Changing a nanobody against an archaeal PemK/MazF toxin

The target was an archaeal PemK/MazF family toxin from a type II toxin-antitoxin system: MADEPAFERGHVIWHDGLFKTTARPWFVLSDDGHPFHGEEYLVAGVTTTQRPDAIELSETGWVVGGLPEPSYVSPWFVTTLKHADIDQGIGMVTDDLSATVCETVRTYLS

The starting binder was a nanobody: QVQLVETGGGLVQPGGSLRLSCTASGFSIRLFALTWYRQAPGKQRELVAVISTRGGYTNYTDSVRGRFTISRDNTKNMVYLQMNSLKPEDTAVYYCNVGPGASWGQGTQVTVSS

A model of the two together, with the target as the first chain:
Amino acid sequence: MADEPAFERGHVIWHDGLFKTTARPWFVLSDDGHPFHGEEYLVAGVTTTQRPDAIELSETGWVVGGLPEPSYVSPWFVTTLKHADIDQGIGMVTDDLSATVCETVRTYLS
Amino acid sequence: QVQLVETGGGLVQPGGSLRLSCTASGFSIRLFALTWYRQAPGKQRELVAVISTRGGYTNYTDSVRGRFTISRDNTKNMVYLQMNSLKPEDTAVYYCNVGPGASWGQGTQVTVSS
Repeated sequence: MADEPAFERGHVIWHDGLFKTTARPWFVLSDDGHPFHGEEYLVAGVTTTQRPDAIELSETGWVVGGLPEPSYVSPWFVTTLKHADIDQGIGMVTDDLSATVCETVRTYLS
Repeated sequence: QVQLVETGGGLVQPGGSLRLSCTASGFSIRLFALTWYRQAPGKQRELVAVISTRGGYTNYTDSVRGRFTISRDNTKNMVYLQMNSLKPEDTAVYYCNVGPGASWGQGTQVTVSS
């Protein structure tokens, strides 16, 4: 099958926004169940601003990689990113943290 | 199980060379910039070298520039650090990671002494 790797749920990636005003890390929510997996991804925004209900990407939550400052996933800030627009992966979080993020996003949808 | 494992450390005389390896399991390194860090006893962990996702960009901390070379082999899922002209101040535990890193493996000890 496809020989190019895809980003997976729980990866954190860097995306340089269209006008550079939206450049930020993003948390990958989707996996190989996405109809365009490998080309597009559902993602949630990551920020250094701690807000109610945001999910901390704690030091123990990273399996590899990480971010230089305390960072939080905003589960209400969801969009689609194209693979071609992603600059690079930054790291991966634990399955438990991924499940927490994804479940929180889901609660906003139903 | 996602992990990065460092190997290749050892004891070497000043002026010697070592090649460190970092083997990734459970994910493909092709998507990630990769880094080497080191930590000497009693000091903070410091960045040594970085290599971009496709290898077209590398950078080094000033104290190792010209002596160390970072490289990657995406087909073997490995990252390397070739260390030449080693000095006693290069003595440290060396770690690899993706990006700026927050979670660390065991590292590999490099000791430069006569």

Residues are numbered sequentially along each chain, without an antibody numbering scheme. All structures and binding effects described here were computed, and none has been tested by experiment.

The site brought together three stretches of the target: the N-terminal loop around Pro5 and Phe7, a loop from Trp62 to Pro68, and a strand running through Gln88 to Met92, with His11 nearby. The nanobody's CDR1 lay against the N-terminal loop and the strand, CDR2 touched target Gln88, and CDR3 followed the Trp62 loop alongside framework residues Val2 and Leu4. Each variant was made from the best design so far, the incumbent, and compared with it.

R30A+F32E ranked far worse than the starting nanobody. Binder Arg30 had hydrogen-bonded to the backbone of target Asp3 and rested on Pro5, while binder Phe32 had covered target His11 and the strand from Gly89 to Met92. The variant could not be placed reliably on the target. Putting a carboxylate on that largely nonpolar patch was a plausible cause, though losing the arginine may also have mattered.

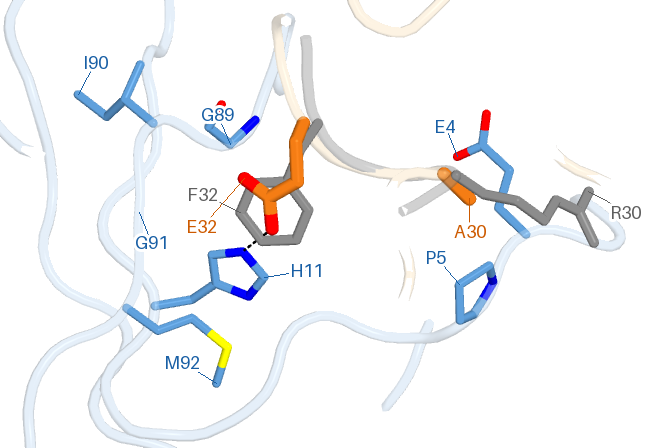
F32E and R30A near target Pro5, His11 and Gly89 to Met92, with old side chains in gray, new ones in orange and target residues in blue. These views use one predicted model apiece and draw its polar contacts as dashes; the discussion ignores those that don't recur across predictions.

F27K was predicted to bind much more weakly. Binder Phe27 had leaned on target Met92, a favorable pairing of an aromatic ring with a sulfur-containing side chain. With lysine there, no dependable binding geometry emerged, suggesting that a flexible, charged residue was a poor substitute.

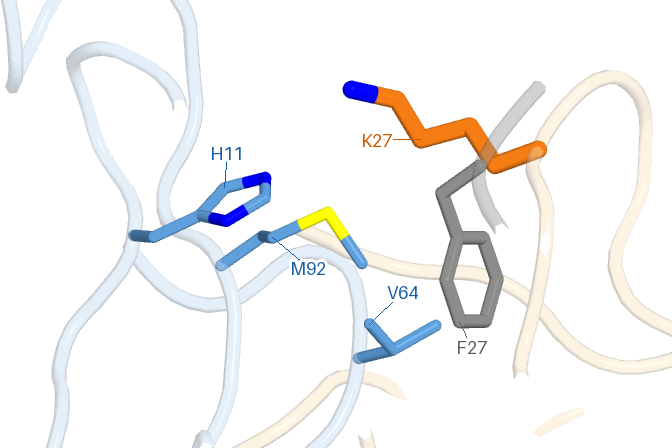
F27K laid onto the earlier design's pose, beside target His11, Val64 and Met92.

The variant L31F+N97Y ranked far worse. Binder Leu31 had fitted against target Pro5 and Phe7 and shared a backbone hydrogen bond with Gly89, and binder Asn97 had bonded to the backbone of target Gly65. Either larger side chain might have crowded the interface, but the modeled complex was too uncertain to tell.

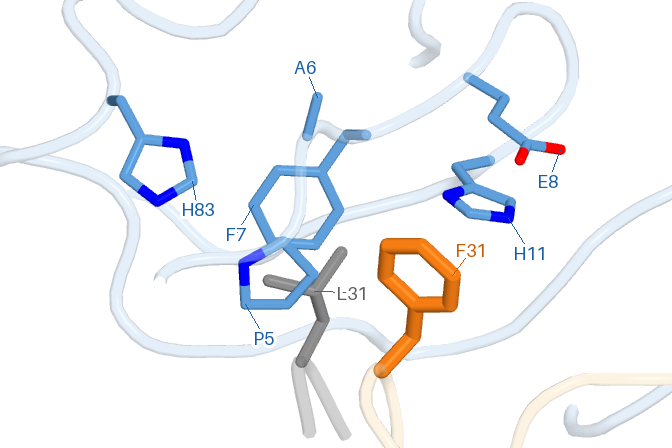
L31F among target Pro5, Phe7, His11 and His83.

With F27Y, the nanobody ranked worse. The tyrosine kept the contact with target Met92 and also reached Val64, but binder Phe32 lost its own contact with Met92. The added hydroxyl may have disturbed how the two rings shared this hydrophobic surface.

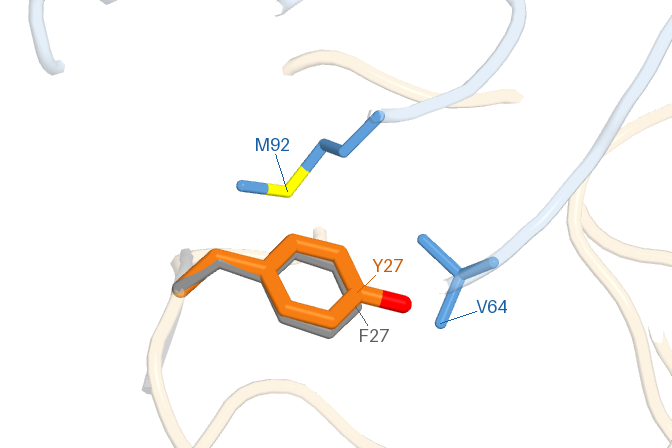
F27Y next to target Val64 and Met92.

N97D left the ranking about the same, so the starting design remained the incumbent. Like the asparagine, the aspartate hydrogen-bonded to the backbone of target Gly65, which may explain why the charge was tolerated. Elsewhere gains came with losses: binder Ala33 picked up a hydrogen bond to target Gln88, for example, while binder Ser103 lost one to target Val63.

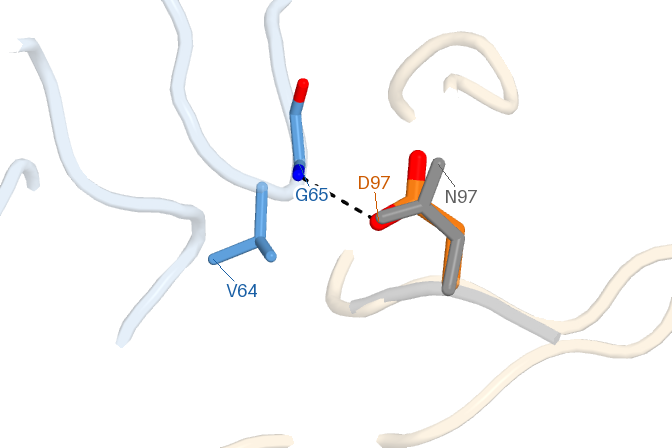
N97D beside target Val64 and Gly65.

P100Y was predicted to bind much more tightly and became the incumbent. The CDR3 proline had sat against target Gly66, Leu67 and Pro68. Tyrosine stayed on Leu67 and Pro68 and extended to target Phe19, both packing against it and hydrogen-bonding to its backbone. A long aromatic side chain with a polar tip apparently suited a surface that proline could not reach. In CDR1, Ala33 also gained contact with target Gln88 and a backbone hydrogen bond with Gly89.

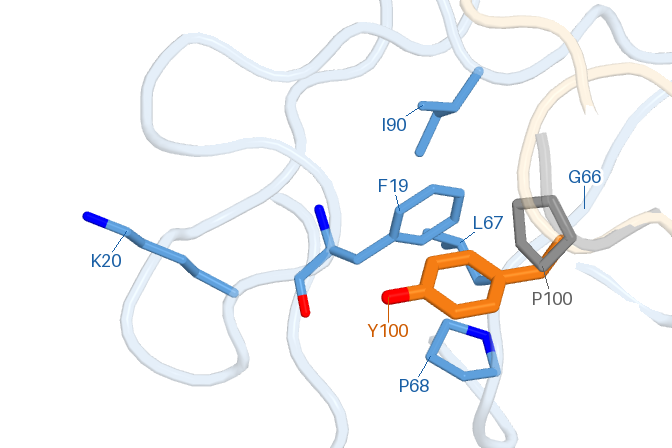
P100Y with target Phe19, Gly66, Leu67 and Pro68.

Built on the Tyr100 design, Y57S+A102S ranked about level with it and was not kept. Neither tyrosine nor serine at binder position 57 made lasting contact with the target. Binder Ser102 preserved the alanine's contact with target Trp62 and its backbone bond with Gly65, and added a side-chain bond to that glycine. Extra hydrogen bonds often bring little, since polar groups must give up water to form them.

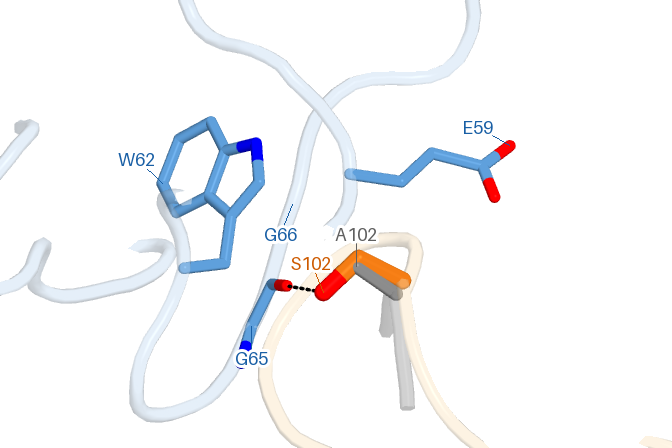
A102S near target Glu59, Trp62 and Gly65.

F27K, this time in the Tyr100 background, ranked worse. The phenylalanine had touched both Val64 and Met92 of the target, whereas lysine reached only Met92, and binder Phe32 lost contact with that methionine. The penalty was milder than before, perhaps because Tyr100 helped hold the complex in place.

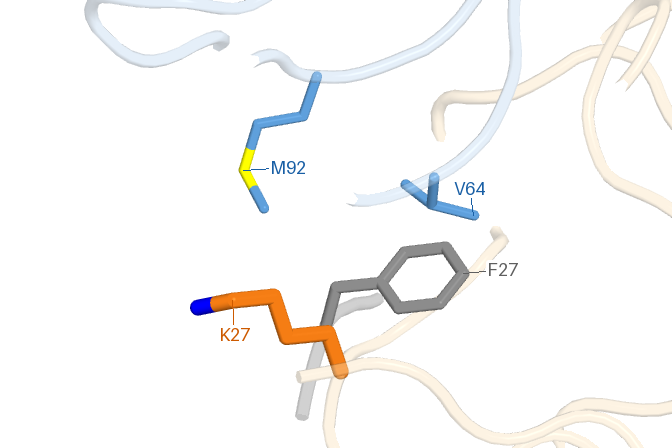
F27K alongside target Val64 and Met92.

Predicted binding weakened with S28T+F32I. Binder Ser28 had only grazed target Pro5, and threonine made no persistent contact. Isoleucine at position 32 merely brushed target Val64 and Gly89, where phenylalanine had spread across His11 and the strand. Binder Phe27 and Val98 also came away from target Met92 and Ile90, respectively. The changes were not separated, but the contacts suggest that a branched aliphatic group could not replace the flat ring.

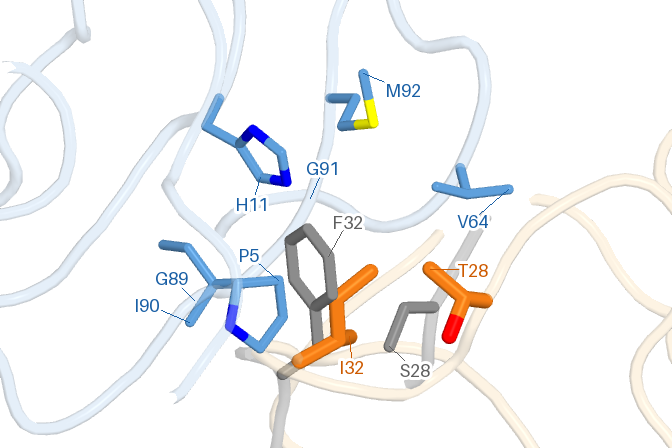
F32I and S28T with target Pro5, His11, Val64 and Gly89 to Met92.

F32Q+N97H ranked far worse than the incumbent. No trustworthy arrangement of the complex was found. Binder Asn97 had been only lightly in touch with target Val64 and Gly65, so the loss of the broad packing of Phe32 seems the likelier cause, although a poor fit of the histidine cannot be excluded.

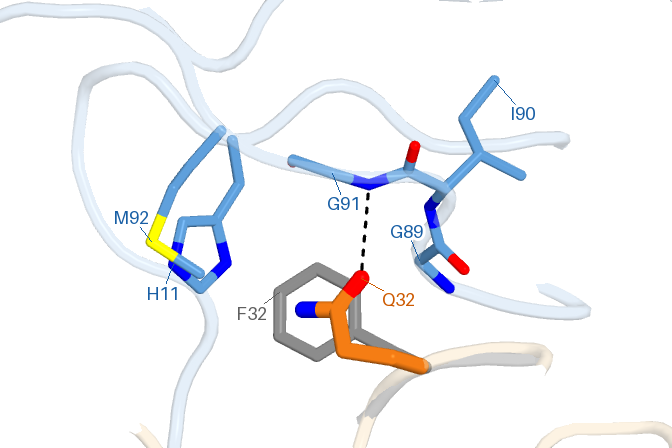
F32Q facing target His11 and Gly89 to Met92.

The single change V98A was predicted to bind more weakly. Valine in CDR3 had nestled against target Val64, Gly65 and Ile90, and alanine only skimmed the same area. The shorter side chain probably left hydrophobic space unfilled between the target's loop and strand.

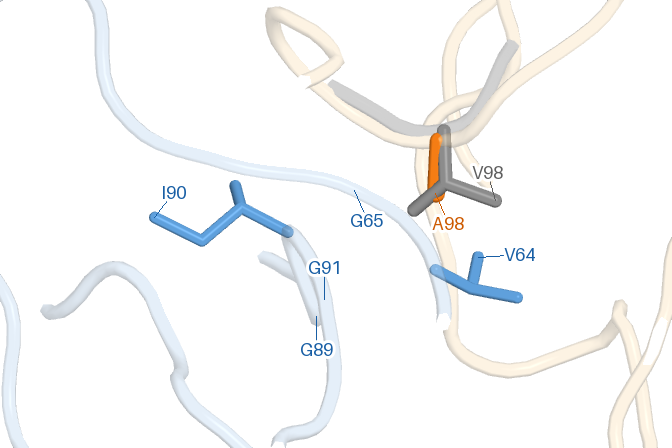
V98A amid target Val64, Gly65 and Ile90.

T53A made no appreciable difference to the ranking, and the incumbent stood. Alanine at this CDR2 position still lay against target Gln88 and hydrogen-bonded to it. That bond came from the binder's backbone, which would explain why the threonine hydroxyl was dispensable.

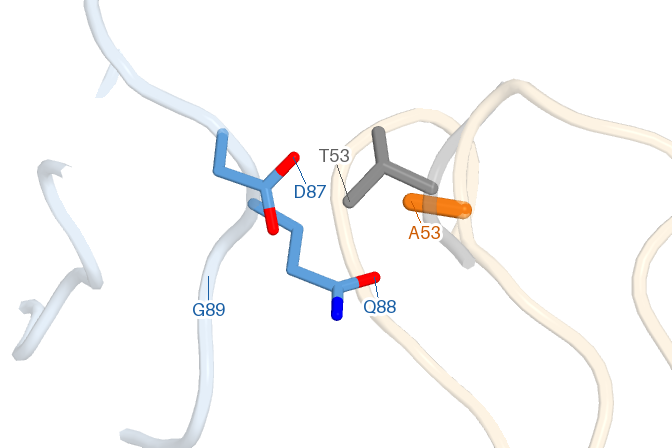
T53A beside target Asp87, Gln88 and Gly89.

L31S+G99W ranked worse. Binder Ser31 retained the backbone bond with target Gly89 and the contact with Phe7, but gave up the leucine's contact with Pro5. Binder Trp99 pressed against target Ile90, which glycine had scarcely reached. The lost nonpolar packing in CDR1 may have outweighed that gain, or CDR3 may have needed the flexibility of its glycine.

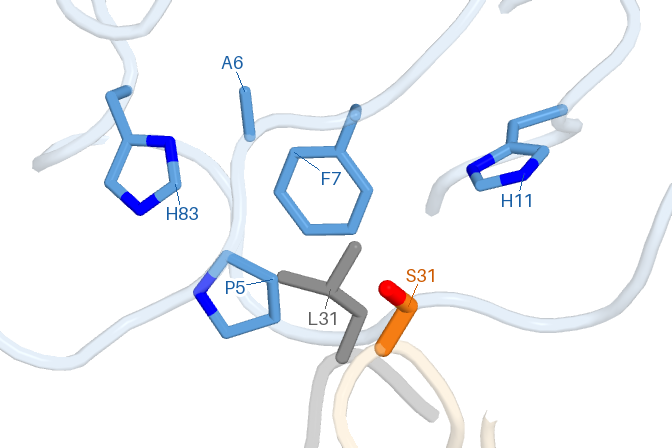
L31S near target Pro5, Phe7 and His83.

I29V+A33M ranked better, and both changes were carried forward. Binder position 29 had no stable target contact before or after. Binder Met33 did what alanine had done, lying against target Gln88 and pairing with the backbone of Gly89. New hydrogen bonds appeared elsewhere, from binder Thr53, Arg54 and Tyr100 to the target backbone at Gly89, Ile86 and Gly66, respectively, although binder Phe32 lost touch with target Met92. The loops may have settled differently, but contacts at the changed positions do not explain the gain.

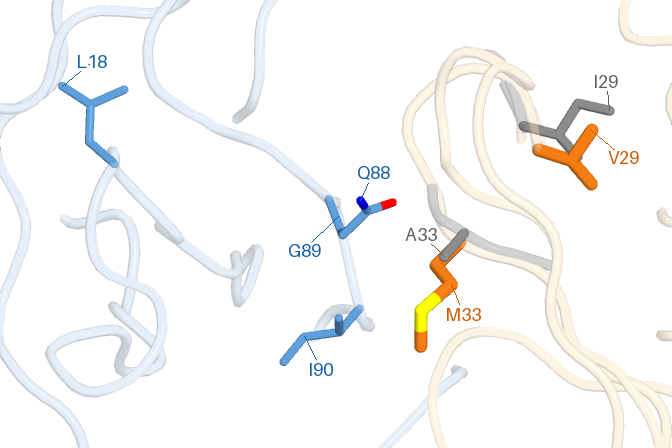
A33M and I29V with target Leu18, Gln88, Gly89 and Ile90.

Adding T53A+V98L gave a variant predicted to bind more tightly, which took over as the incumbent. Binder Ala53 lost the threonine's side-chain hydrogen bonds to target Gln88 and Gly89, yet kept its backbone bond and packing with Gln88. Binder Leu98 held the valine's contacts with target Val64 and Gly65 and stretched on to Gly91, while binder Phe32 regained target Met92. Since T53A alone had been neutral in an earlier background and V98A had ranked worse, fuller packing by leucine is the likelier explanation.

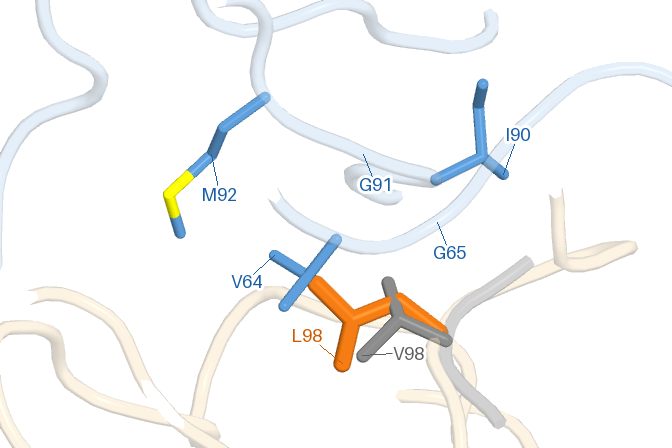
V98L among target Val64, Gly65, Gly91 and Met92.

S28V+A102N ranked worse. Valine at binder position 28 touched target Pro5 just as serine had. Binder Asn102, however, lost the alanine's packing against target Trp62 and its backbone bond with Gly65, leaving only glancing contact with Glu59 and Gly65. Neighboring binder Ser103 lost its bond to the backbone of target Trp62 as well. The asparagine was probably too bulky for such a close approach between the chains.

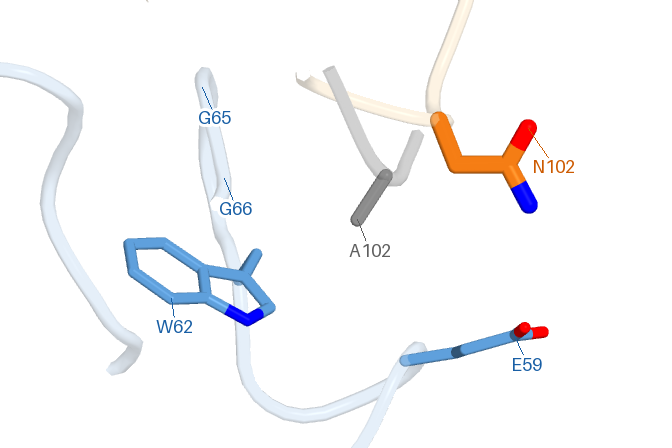
A102N beside target Glu59, Trp62, Gly65 and Gly66.

The best design overall carried I29V+A33M+T53A+V98L+P100Y. It ranked far better than the starting nanobody, and its interface was modeled with confidence.

Its sequence was: QVQLVETGGGLVQPGGSLRLSCTASGFSVRLFMLTWYRQAPGKQRELVAVISARGGYTNYTDSVRGRFTISRDNTKNMVYLQMNSLKPEDTAVYYCNLGYGASWGQGTQVTVSS

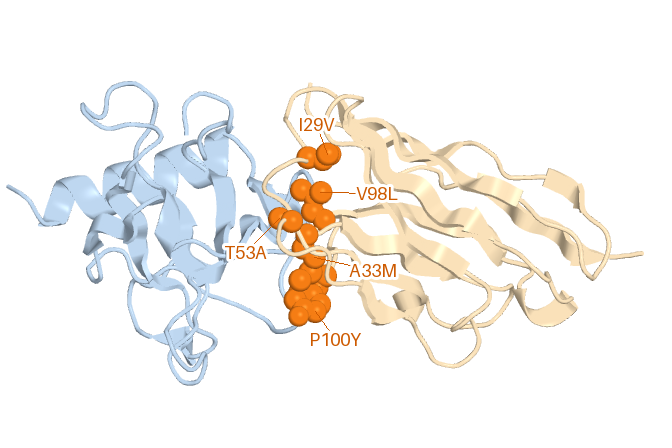
The whole final complex, with the target in pale blue, the binder in pale orange and side chains that differ from the start as orange spheres.

Against this target, the predictions favored a binder that hydrogen-bonded to exposed backbone and surrounded those bonds with well-fitted nonpolar side chains. In the final model, binder Leu31 and Met33 paired with the backbone of target Gly89, while binder Tyr100 and Ala102 paired with target Gly66 and Gly65. The clearest side-chain preference was for tyrosine at binder position 100, against target Leu67 and Pro68; its earlier contact with target Phe19 did not persist in the final model. The predictions also favored phenylalanine at binder position 27 on target Met92, and an aliphatic residue larger than alanine at 98, probably best as leucine. Evidence from paired changes pointed to keeping binder Phe32 over the strand, Leu31 against the N-terminal loop and a small residue at 102, and to using Val29 together with Met33. At the edge, binder Arg30 and Arg54 formed salt bridges with target Glu4, though their value was never isolated.

Binder position 53 accepted threonine or alanine, and 97 accepted asparagine or aspartate. The predictions argued against lysine or tyrosine at 27 and against shrinking 98. With less certainty, they also discouraged removing the ring at 32, replacing Leu31 with serine or phenylalanine, and adding bulk at 97 or going beyond serine's size at 102, where the binder ran close to the target's backbone.